The target is an Mss4-like protein from Strongyloidea.

Target sequence: MKNFQVNRDDLLNVDDKNWNTIVCRRCGAVIFPEDRVKYVEDYTVELPEMIPGGRGSTNKERISWWWHTKNDKDFDTIGFFWDVIDNKMTLLCGDCEFGPIGLRTMDDKEFWIAVERVRYEDRPRKDPKARPKKAKKQK

Starting minibinder sequence: QPEIYRLARYYLFSGRLLELVAGNPEIFDAAVEYLREFPPEQRARMLERMRVKEPEHAALKERIVAAAAAQ

Modelled complex:
């Protein structure tokens, strides 16, 4: 089905930030509006599997693809939670508490939201700012 | 004091700031000051999402919106 990564370039604008508004998969609350956060793939961790109503799943998923920011003001909605994984604390949807969807440093200065744990609102790529994603990959 | 600023942040991002201010009126000015640090468009979206759980809190939300609308 949909176990494969969505094409990364389809998720980015010309500035290598999120093209789509990023929302909670469960309740649709906006986590990041468009053009806020950068994609990174240099950090891998195991997070508990998200299940409806459960933050205590014993199953774990390896996560390597993230939306990353060093500025908490990039969020519209987020829940700061206190569970500790890999010397970081977890993040949930701020409205419905579905998650974990990401991690933050203990000092609340760096944030990672799992690309695979959120939903993307449709946004047609006919806007001039939807420049070809490959422009940054050509060196 | 510093804890209240951290709580205001957590409550703002979860759409629950009105609950905090209603229960702790002394933090009104600090909450408004923090809201003013956000870009106007983002601030407006966050304020629109504040939950009004009790009807009597609607006036408080309007006070916060007016105070945070910058000057």
């Amino acid at each position: 089905m949909k176990n494969f990564q969505v094409n990364r370039d389809d998720l980015l604008n010309v500035d290598d930030k999120n093209w789509n508004t990023i929302v909670c998969r469960r309740c649709g609350a906006v986590i990041f509006p468009e053009d806020r956060v950068k994609y990174v793939e240099d950090y891998t961790v195991e997070l508990p599997e998200m299940i409806p109503g459960g933050r205590g799943s014993t199953n774990k998923e390896r996560i390597s693809w993230w939306w990353h920011t060093k500025n908490d003001k990039d969020f519209d909605t987020i829940g700061f939670f206190w569970d500790v994984i890999d010397n970081k604390m977890t993040l949930l949807c701020g409205d419905c508490e579905f998650g974990p969807i990401g991690l933050r440093t203990m000092d609340d200065k760096e944030f990672w939201i799992a690309v695979e744990r959120v939903r993307y609102e449709d946004r047609p790529r006919k806007d001039p700012k939807a420049r070809p994603k490959k422009a940054k990959k050509q060196k | 004091q510093p804890e209240i600023y951290r709580l205001a942040r957590y409550y703002l991002f979860s759409g629950r700031l009105l609950e905090l201010v209603a229960g702790n009126p002394e933090i009104f000015d600090a909450a408004v000051e923090y809201l003013r640090e956000f870009p106007p468009e983002q601030r407006a979206r966050m304020l629109e999402r504040m939950r009004v759980k009790e009807p009597e809190h609607a006036a408080l939300k309007e006070r916060i919106v007016a105070a945070a609308a910058a000057q």

Every structure and every effect on binding described here comes from computation, not experiment.

Does methionine in place of the binder's Phe38 make it a weaker predicted binder of the target?

Result: Yes, far weaker. In the parent, meaning the best design so far, Phe38 sits in a loop and rests against the target's Lys73. With methionine, no reliable bound arrangement emerges. A flat, rigid ring may support the lysine's long hydrocarbon stem better than a flexible chain does. The starting design remains the parent.

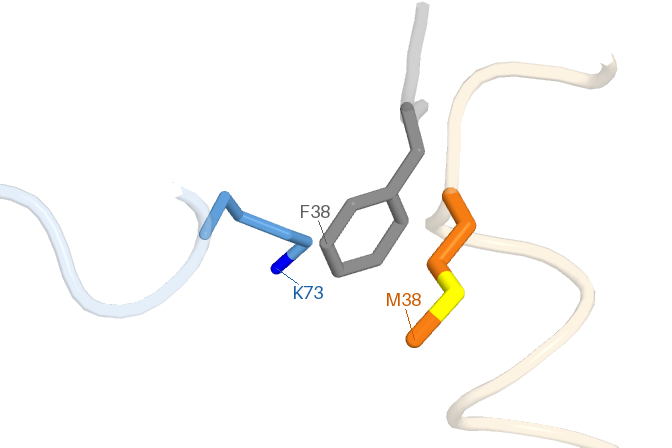
Methionine in place of Phe38 near the target's Lys73, with the old side chain gray, the new one orange and target residues blue. These views use one predicted model apiece and draw its polar contacts as dashes; only those that persist from model to model count as bonds in the text.

Is a variant with proline in place of Arg6, arginine in place of Gln42 and isoleucine in place of Met46 predicted to be a poorer binder than the parent?

Result: Yes, a much poorer one, with no dependable placement on the target. In the parent's helix 4, Gln42 hydrogen-bonds to the backbone of the target's Lys73 and Phe75, while Met46 grazes Phe75 and Asp76. Arg6 has no steady contact, but proline could distort helix 1. Any of the three might be responsible, and none is kept.

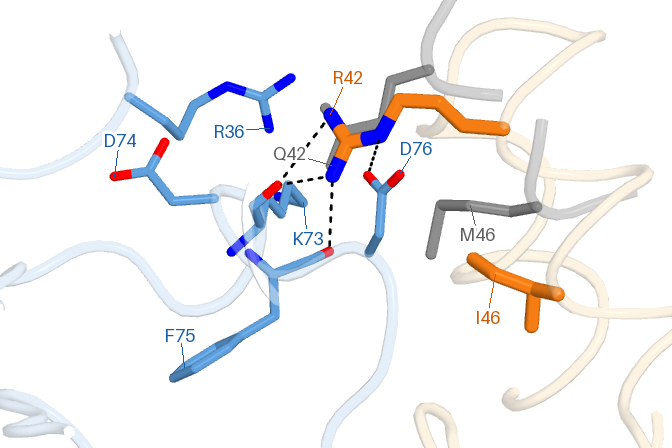
Arginine in place of Gln42 and isoleucine in place of Met46, with the target's Arg36 and Lys73 through Asp76.

Imagine a binder that differs from the parent only by lysine in place of Arg9. How would its predicted affinity compare?

Result: It is higher. Arg9, on helix 1, lies against the target's Asp72 and forms a salt bridge with it. Lysine keeps that bridge, adds another to Asp108 and packs against Phe80, so its compact charged tip seems well suited to sitting between the two acids. The binder's Arg16 also gains a hydrogen bond to the backbone of the target's Gly94. This variant becomes the parent.

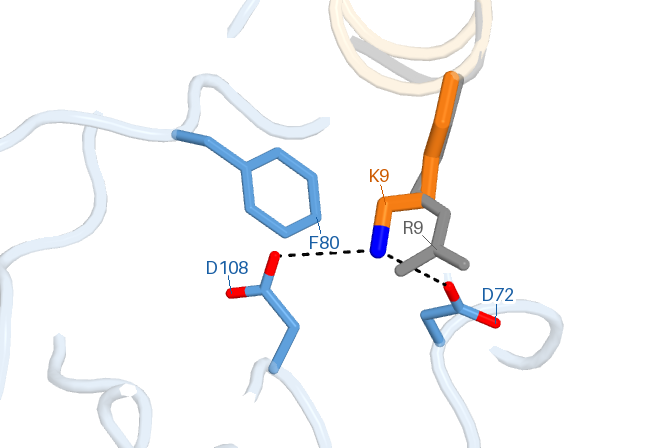
Lysine in place of Arg9, with the target's Asp72, Phe80 and Asp108.

Does the binder gain or lose predicted affinity with leucine in place of Ser14?

Result: It loses a great deal. Ser14, on helix 1, fits against the target's Gly94, whereas leucine only brushes Ile78, Gly79 and Gly94. The binder's Arg16 and Arg51 also lose their hydrogen bonds to the target backbone at Gly94 and Asp95. The bulkier side chain probably holds the binder away from this loop, and serine stays.

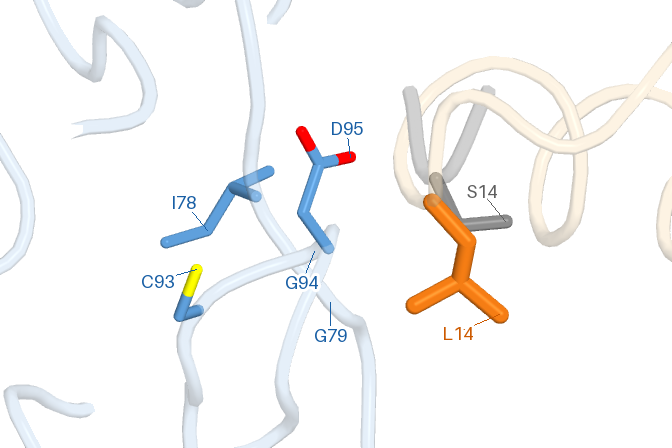
Leucine in place of Ser14, with the target's Ile78, Gly79, Cys93, Gly94 and Asp95.

If we put histidine in place of both Lys9 and Gln42, and asparagine in place of Met46, does predicted binding go down?

Result: Yes, it drops sharply, and the model cannot settle on a complex. Histidine is shorter than lysine and mostly uncharged, so it is unlikely to replace the bridges to the target's Asp72 and Asp108. The variant also gives up Gln42, which in this parent hydrogen-bonds to Asp76 as well as to the target backbone. The three effects cannot be separated, and the parent stands.

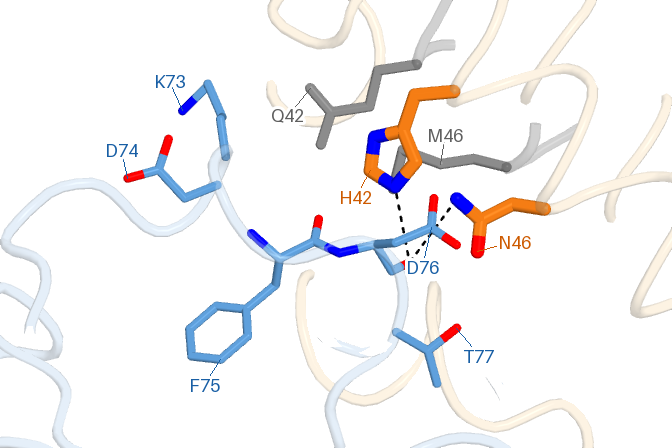
Histidine in place of Gln42 and asparagine in place of Met46, with the target's Lys73 through Thr77.

Would serine in place of both Arg45 and Arg49 push the computed affinity up or down?

Result: Far down, leaving no credible binding arrangement. Both arginines project from helix 4. Arg45 pairs with the target's Asp76, though it lies near the like-charged Arg36. Arg49 pairs with Asp95 and hydrogen-bonds to Thr77 and the backbone of Asp76. Serine has neither the reach nor the charge for those salt bridges, which plausibly explains the loss. Both arginines are retained.

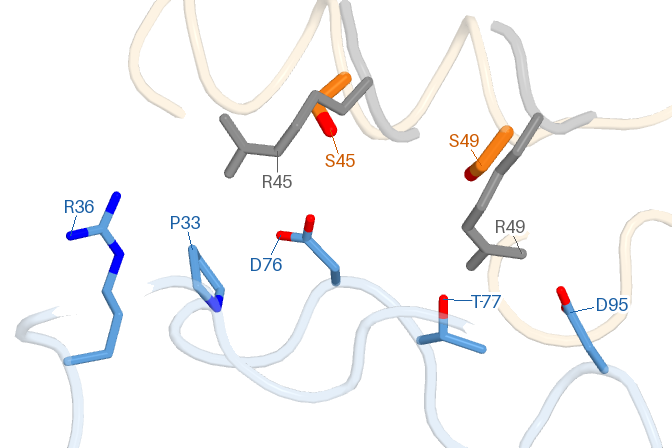
Serine in place of Arg45 and Arg49, laid onto the parent's pose, with the target's Pro33, Arg36, Asp76, Thr77 and Asp95.

Do histidine in place of Phe13 and aspartate in place of Ala59 weaken predicted binding?

Result: No, they strengthen it. Phe13, on helix 1, packs against the target's Asp72, Phe75, Ile78 and Phe80, and its backbone hydrogen-bonds to that of Ile78. Histidine keeps all but the Asp72 contact and adds a hydrogen bond to the backbone of Asp76, suggesting that a polar ring suits this site.

Elsewhere, the binder's Tyr10 gains a hydrogen bond to the target's Arg104, Met46 settles against Asp76, and Arg45 is no longer close to Arg36. Position 59, on helix 5, has no steady contact either way, but its contribution is not tested separately. Both substitutions carry forward.

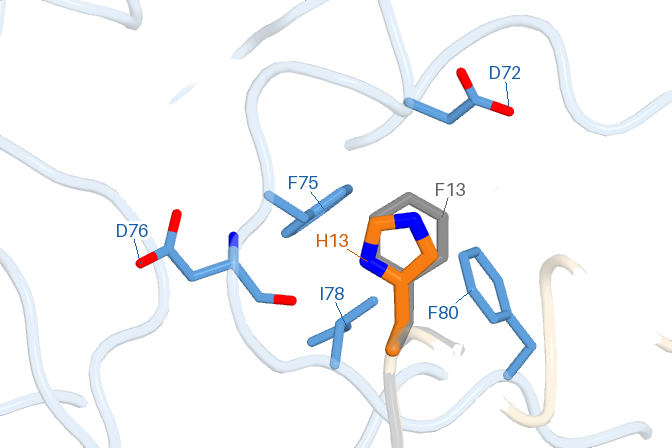
Histidine in place of Phe13, with the target's Asp72, Phe75, Asp76, Ile78 and Phe80.

Is a variant with asparagine in place of Ser14, isoleucine in place of Tyr34 and phenylalanine in place of Gln42 expected to bind more poorly than the parent?

Result: Yes, far more poorly, and its position on the target is uncertain. Phenylalanine's ring cannot make Gln42's hydrogen bonds to the target's Lys73, Phe75 and Asp76. Asparagine adds bulk beside Gly94, and isoleucine replaces a helix 3 tyrosine that skims Asp72 and Lys73. The blame cannot be assigned, and the variant is set aside.

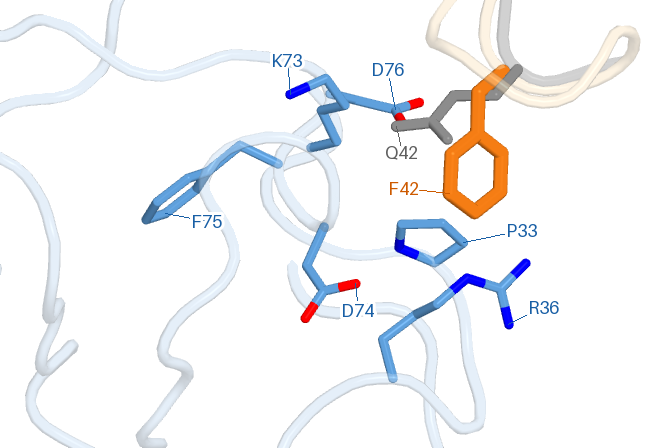
Phenylalanine in place of Gln42, laid onto the parent's pose, with the target's Pro33, Arg36 and Lys73 through Asp76.

Suppose the only difference from the parent is threonine in place of Ser14. How does the modelled affinity compare?

Result: It is lower, though the fall is smaller than with leucine. Threonine rests on the target's Gly94 just as serine does, so the contacts do not explain the difference. Its extra methyl group may be awkward so near the target backbone. The parent keeps serine.

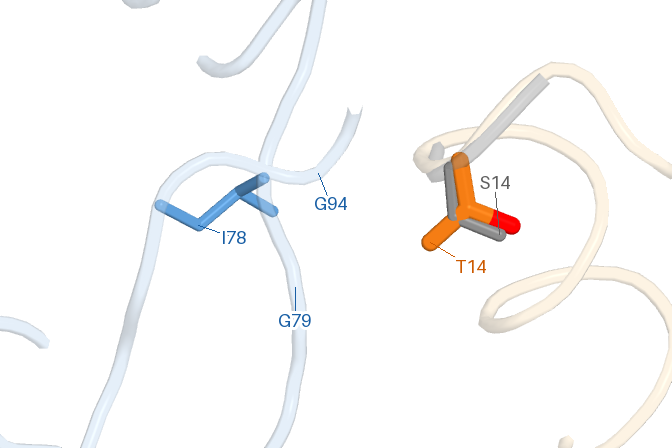
Threonine in place of Ser14, with the target's Ile78, Gly79 and Gly94.

With valine in place of Tyr10 and asparagine in place of Gln42, is predicted affinity gained or lost?

Result: Much is lost. From helix 1, Tyr10 packs against the target's Phe80 and Trp82 and hydrogen-bonds to Arg104 and Asp108; valine keeps only the Trp82 contact. Asparagine still bonds to the Phe75 backbone and touches Asp76, but lacks glutamine's hydrogen bonds to Lys73 and Asp76.

The binder's Lys9 also loses its Asp108 salt bridge, and His13 its contacts with Phe75 and Asp76. New hydrogen bonds to the target backbone at Phe80, Met106 and Asp108 evidently do not compensate. Both replacements may simply be too short, and neither is kept.

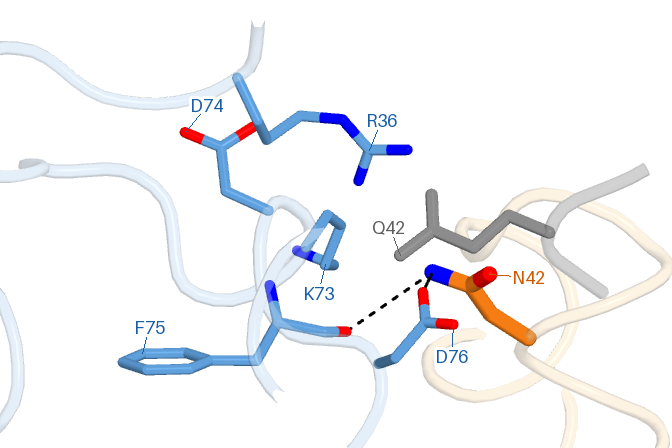
Asparagine in place of Gln42, with the target's Arg36 and Lys73 through Asp76.

If we introduce isoleucine in place of His13, does computed binding fall?

Result: Yes, steeply, with no convincing complex. Histidine nestles among the target's Phe75, Ile78 and Phe80 while bonding to the Asp76 backbone. Isoleucine's side chain cannot hydrogen-bond, but neither could that of the phenylalanine tolerated here earlier. The likelier problem is shape, a branched chain where a flat ring fits. Histidine stays.

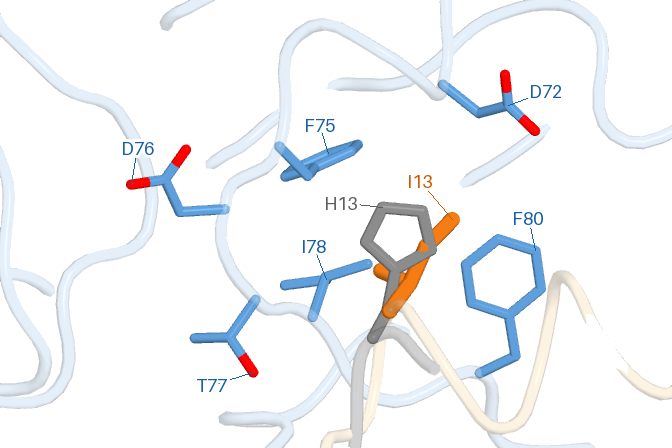
Isoleucine in place of His13, with the target's Asp72, Phe75 through Ile78, and Phe80.

Which way do isoleucine in place of Met46 and phenylalanine in place of Arg49 move the predicted affinity?

Result: Strongly down, and the binder finds no reliable seat. In this parent, Met46 lies against the target's Asp76, while Arg49 touches Ala29 and forms a salt bridge with Asp95. Phenylalanine cannot pair with that acid, and branched isoleucine may fit less easily than methionine. Either could matter, and the parent is unchanged.

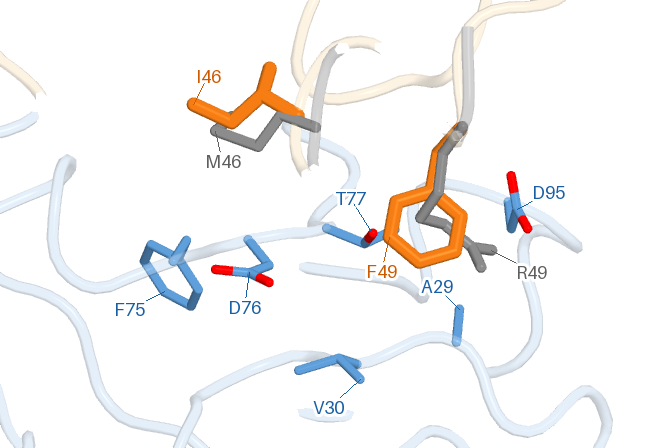
Isoleucine in place of Met46 and phenylalanine in place of Arg49, laid onto the parent's pose, with the target's Ala29, Asp76, Thr77 and Asp95.

Does asparagine in place of Ser14, on its own, make a weaker predicted binder?

Result: Yes, much weaker. Asparagine still lies against the target's Gly94, while the binder's Arg45 again comes near the like-charged Arg36. These contacts explain little of so large a loss. Together with leucine and threonine, though, the outcome suggests that room at position 14 is limited even for polar groups. Serine remains.

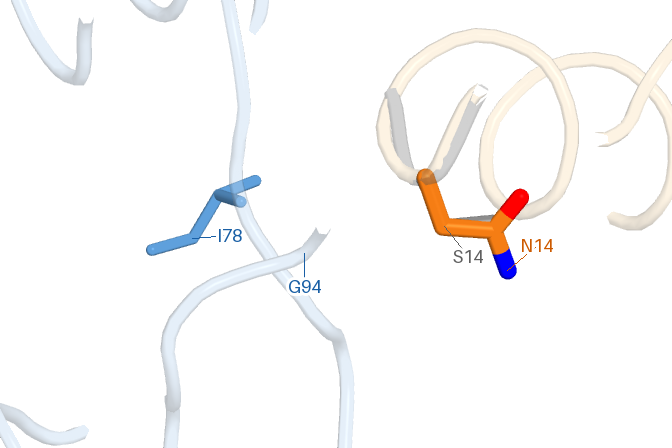
Asparagine in place of Ser14, with the target's Ile78 and Gly94.

Is the variant with methionine in place of Ala8 a poorer binder than the parent in the predictions?

Result: No, it is a better one. Neither residue at this helix 1 position makes steady contact with the target, but the binder's His13 gains a hydrogen bond to the backbone of the target's Phe75. The effect is presumably indirect, perhaps through how the helix packs within the binder. This variant is the new parent.

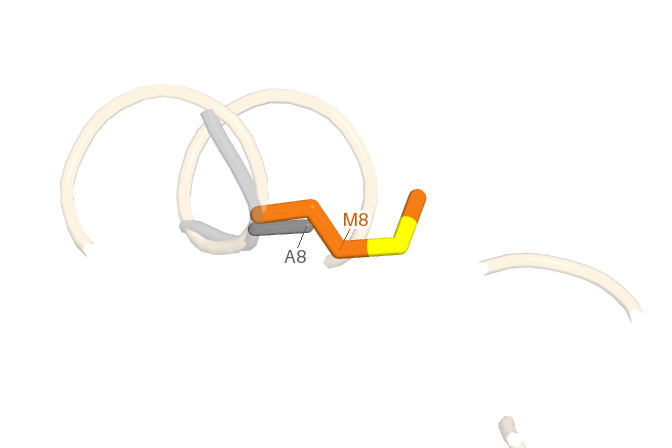
Methionine in place of Ala8, with no target residue close enough to be drawn.

Picture the parent with aspartate in place of Lys9, glutamate in place of Tyr10 and serine in place of Met46. How would its predicted affinity compare?

Result: It is far lower, and no trustworthy complex forms. Two negative charges would now face the region of the target's Asp72 and Asp108, probably turning Lys9's attraction into repulsion. Tyr10's ring is also gone from Phe80 and Trp82, as is Met46 from Asp76. The individual costs are unknown, and all three substitutions are dropped.

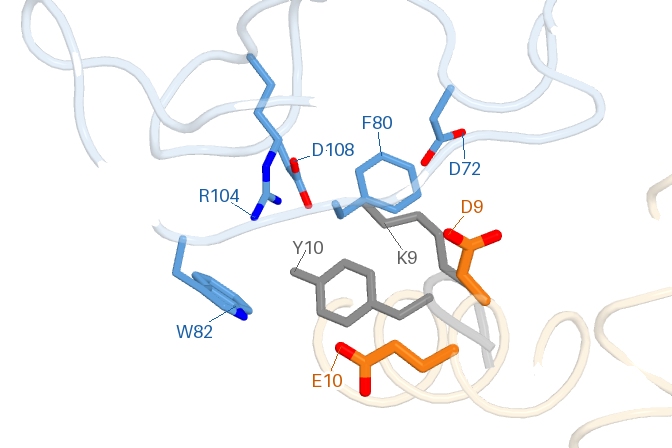
Aspartate in place of Lys9 and glutamate in place of Tyr10, laid onto the parent's pose, with the target's Asp72, Phe80, Trp82, Arg104 and Asp108.

Does a variant with threonine in place of Ser14, glutamate in place of Pro39 and leucine in place of Ala68 gain or lose predicted affinity?

Result: It gains. Threonine keeps the contact with the target's Gly94, while positions 39, in a loop, and 68, on helix 5, have no steady contact before or after. The binder's His13 trades its hydrogen bond to the Asp76 backbone for one to the Asp72 backbone, and Tyr10 loses its bond to Asp108.

These shifts do not clearly explain the gain. Threonine alone was unfavorable in an earlier parent, so either the other two substitutions outweigh it or its effect depends on its surroundings. All three carry forward.

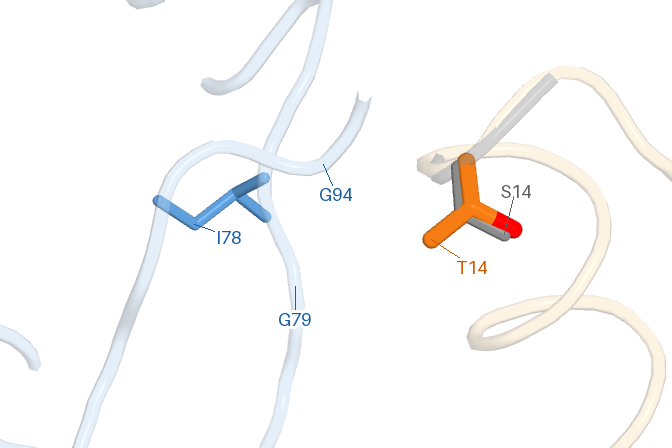
Threonine in place of Ser14, with the target's Ile78, Gly79 and Gly94.

If we put lysine in place of Tyr10, glycine in place of His13 and glutamine in place of Met46, does predicted binding go down?

Result: Yes, it drops heavily, leaving no well-defined complex. The variant removes both rings that cover the target's Phe75, Ile78, Phe80 and Trp82, and changes the residue resting on Asp76. Glycine may also loosen helix 1. No single cause is isolated, and the parent stands.

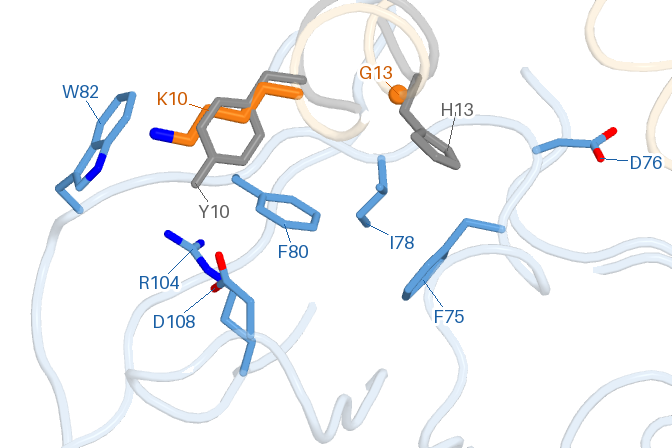
Lysine in place of Tyr10 and glycine in place of His13, with the target's Phe75, Ile78, Phe80, Trp82, Arg104 and Asp108.

The best design overall carries Met8, Lys9, His13, Thr14, Glu39, Asp59 and Leu68. It is predicted to bind far better than the starting design, and its interface is modelled with confidence.

Final sequence: QPEIYRLMKYYLHTGRLLELVAGNPEIFDAAVEYLREFEPEQRARMLERMRVKEPEHADLKERIVAALAAQ

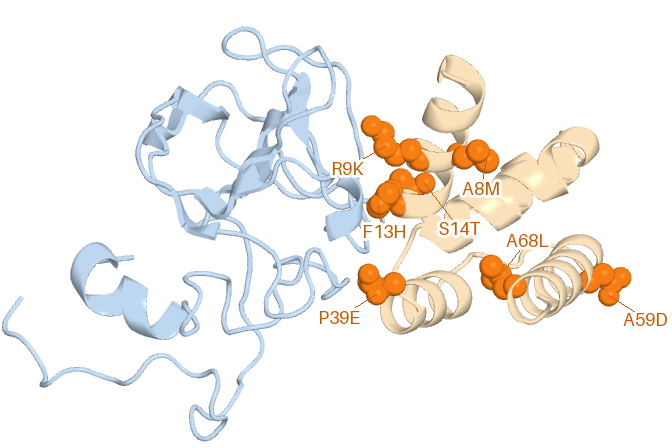
The final complex, with the target pale blue, the binder pale orange and the side chains that differ from the start as orange spheres.

Against this target, the predictions favor a first helix that combines charge with flat rings. Lysine at binder position 9 bridges the target's Asp72 and Asp108, and tyrosine at 10 covers Phe80 and Trp82. Histidine at 13 packs among Phe75, Ile78 and Phe80 while bonding to the target backbone. Position 14, against Gly94, is best kept small: serine, or threonine in the final combination.

Further along the binder, the favored designs keep Glu37 and Phe38 against the target's Lys73, Gln42 bonded to Asp76 and the nearby backbone, and Met46 resting on Asp76. Arg45 and Arg49 pair with Asp76 and Asp95, and Arg51 bonds to the Asp95 backbone. Support for positions 42 through 49 comes from combined substitutions, and 37 and 51 are never varied. Positions away from the target can also help, as Met8 shows.

The predictions argue against leucine or asparagine at 14, isoleucine at 13 and methionine at 38. With less certainty about the individual causes, they also disfavor acids at 9 and 10, losing the ring at 10, replacing Gln42 or Met46, and stripping the positive charges from helix 4.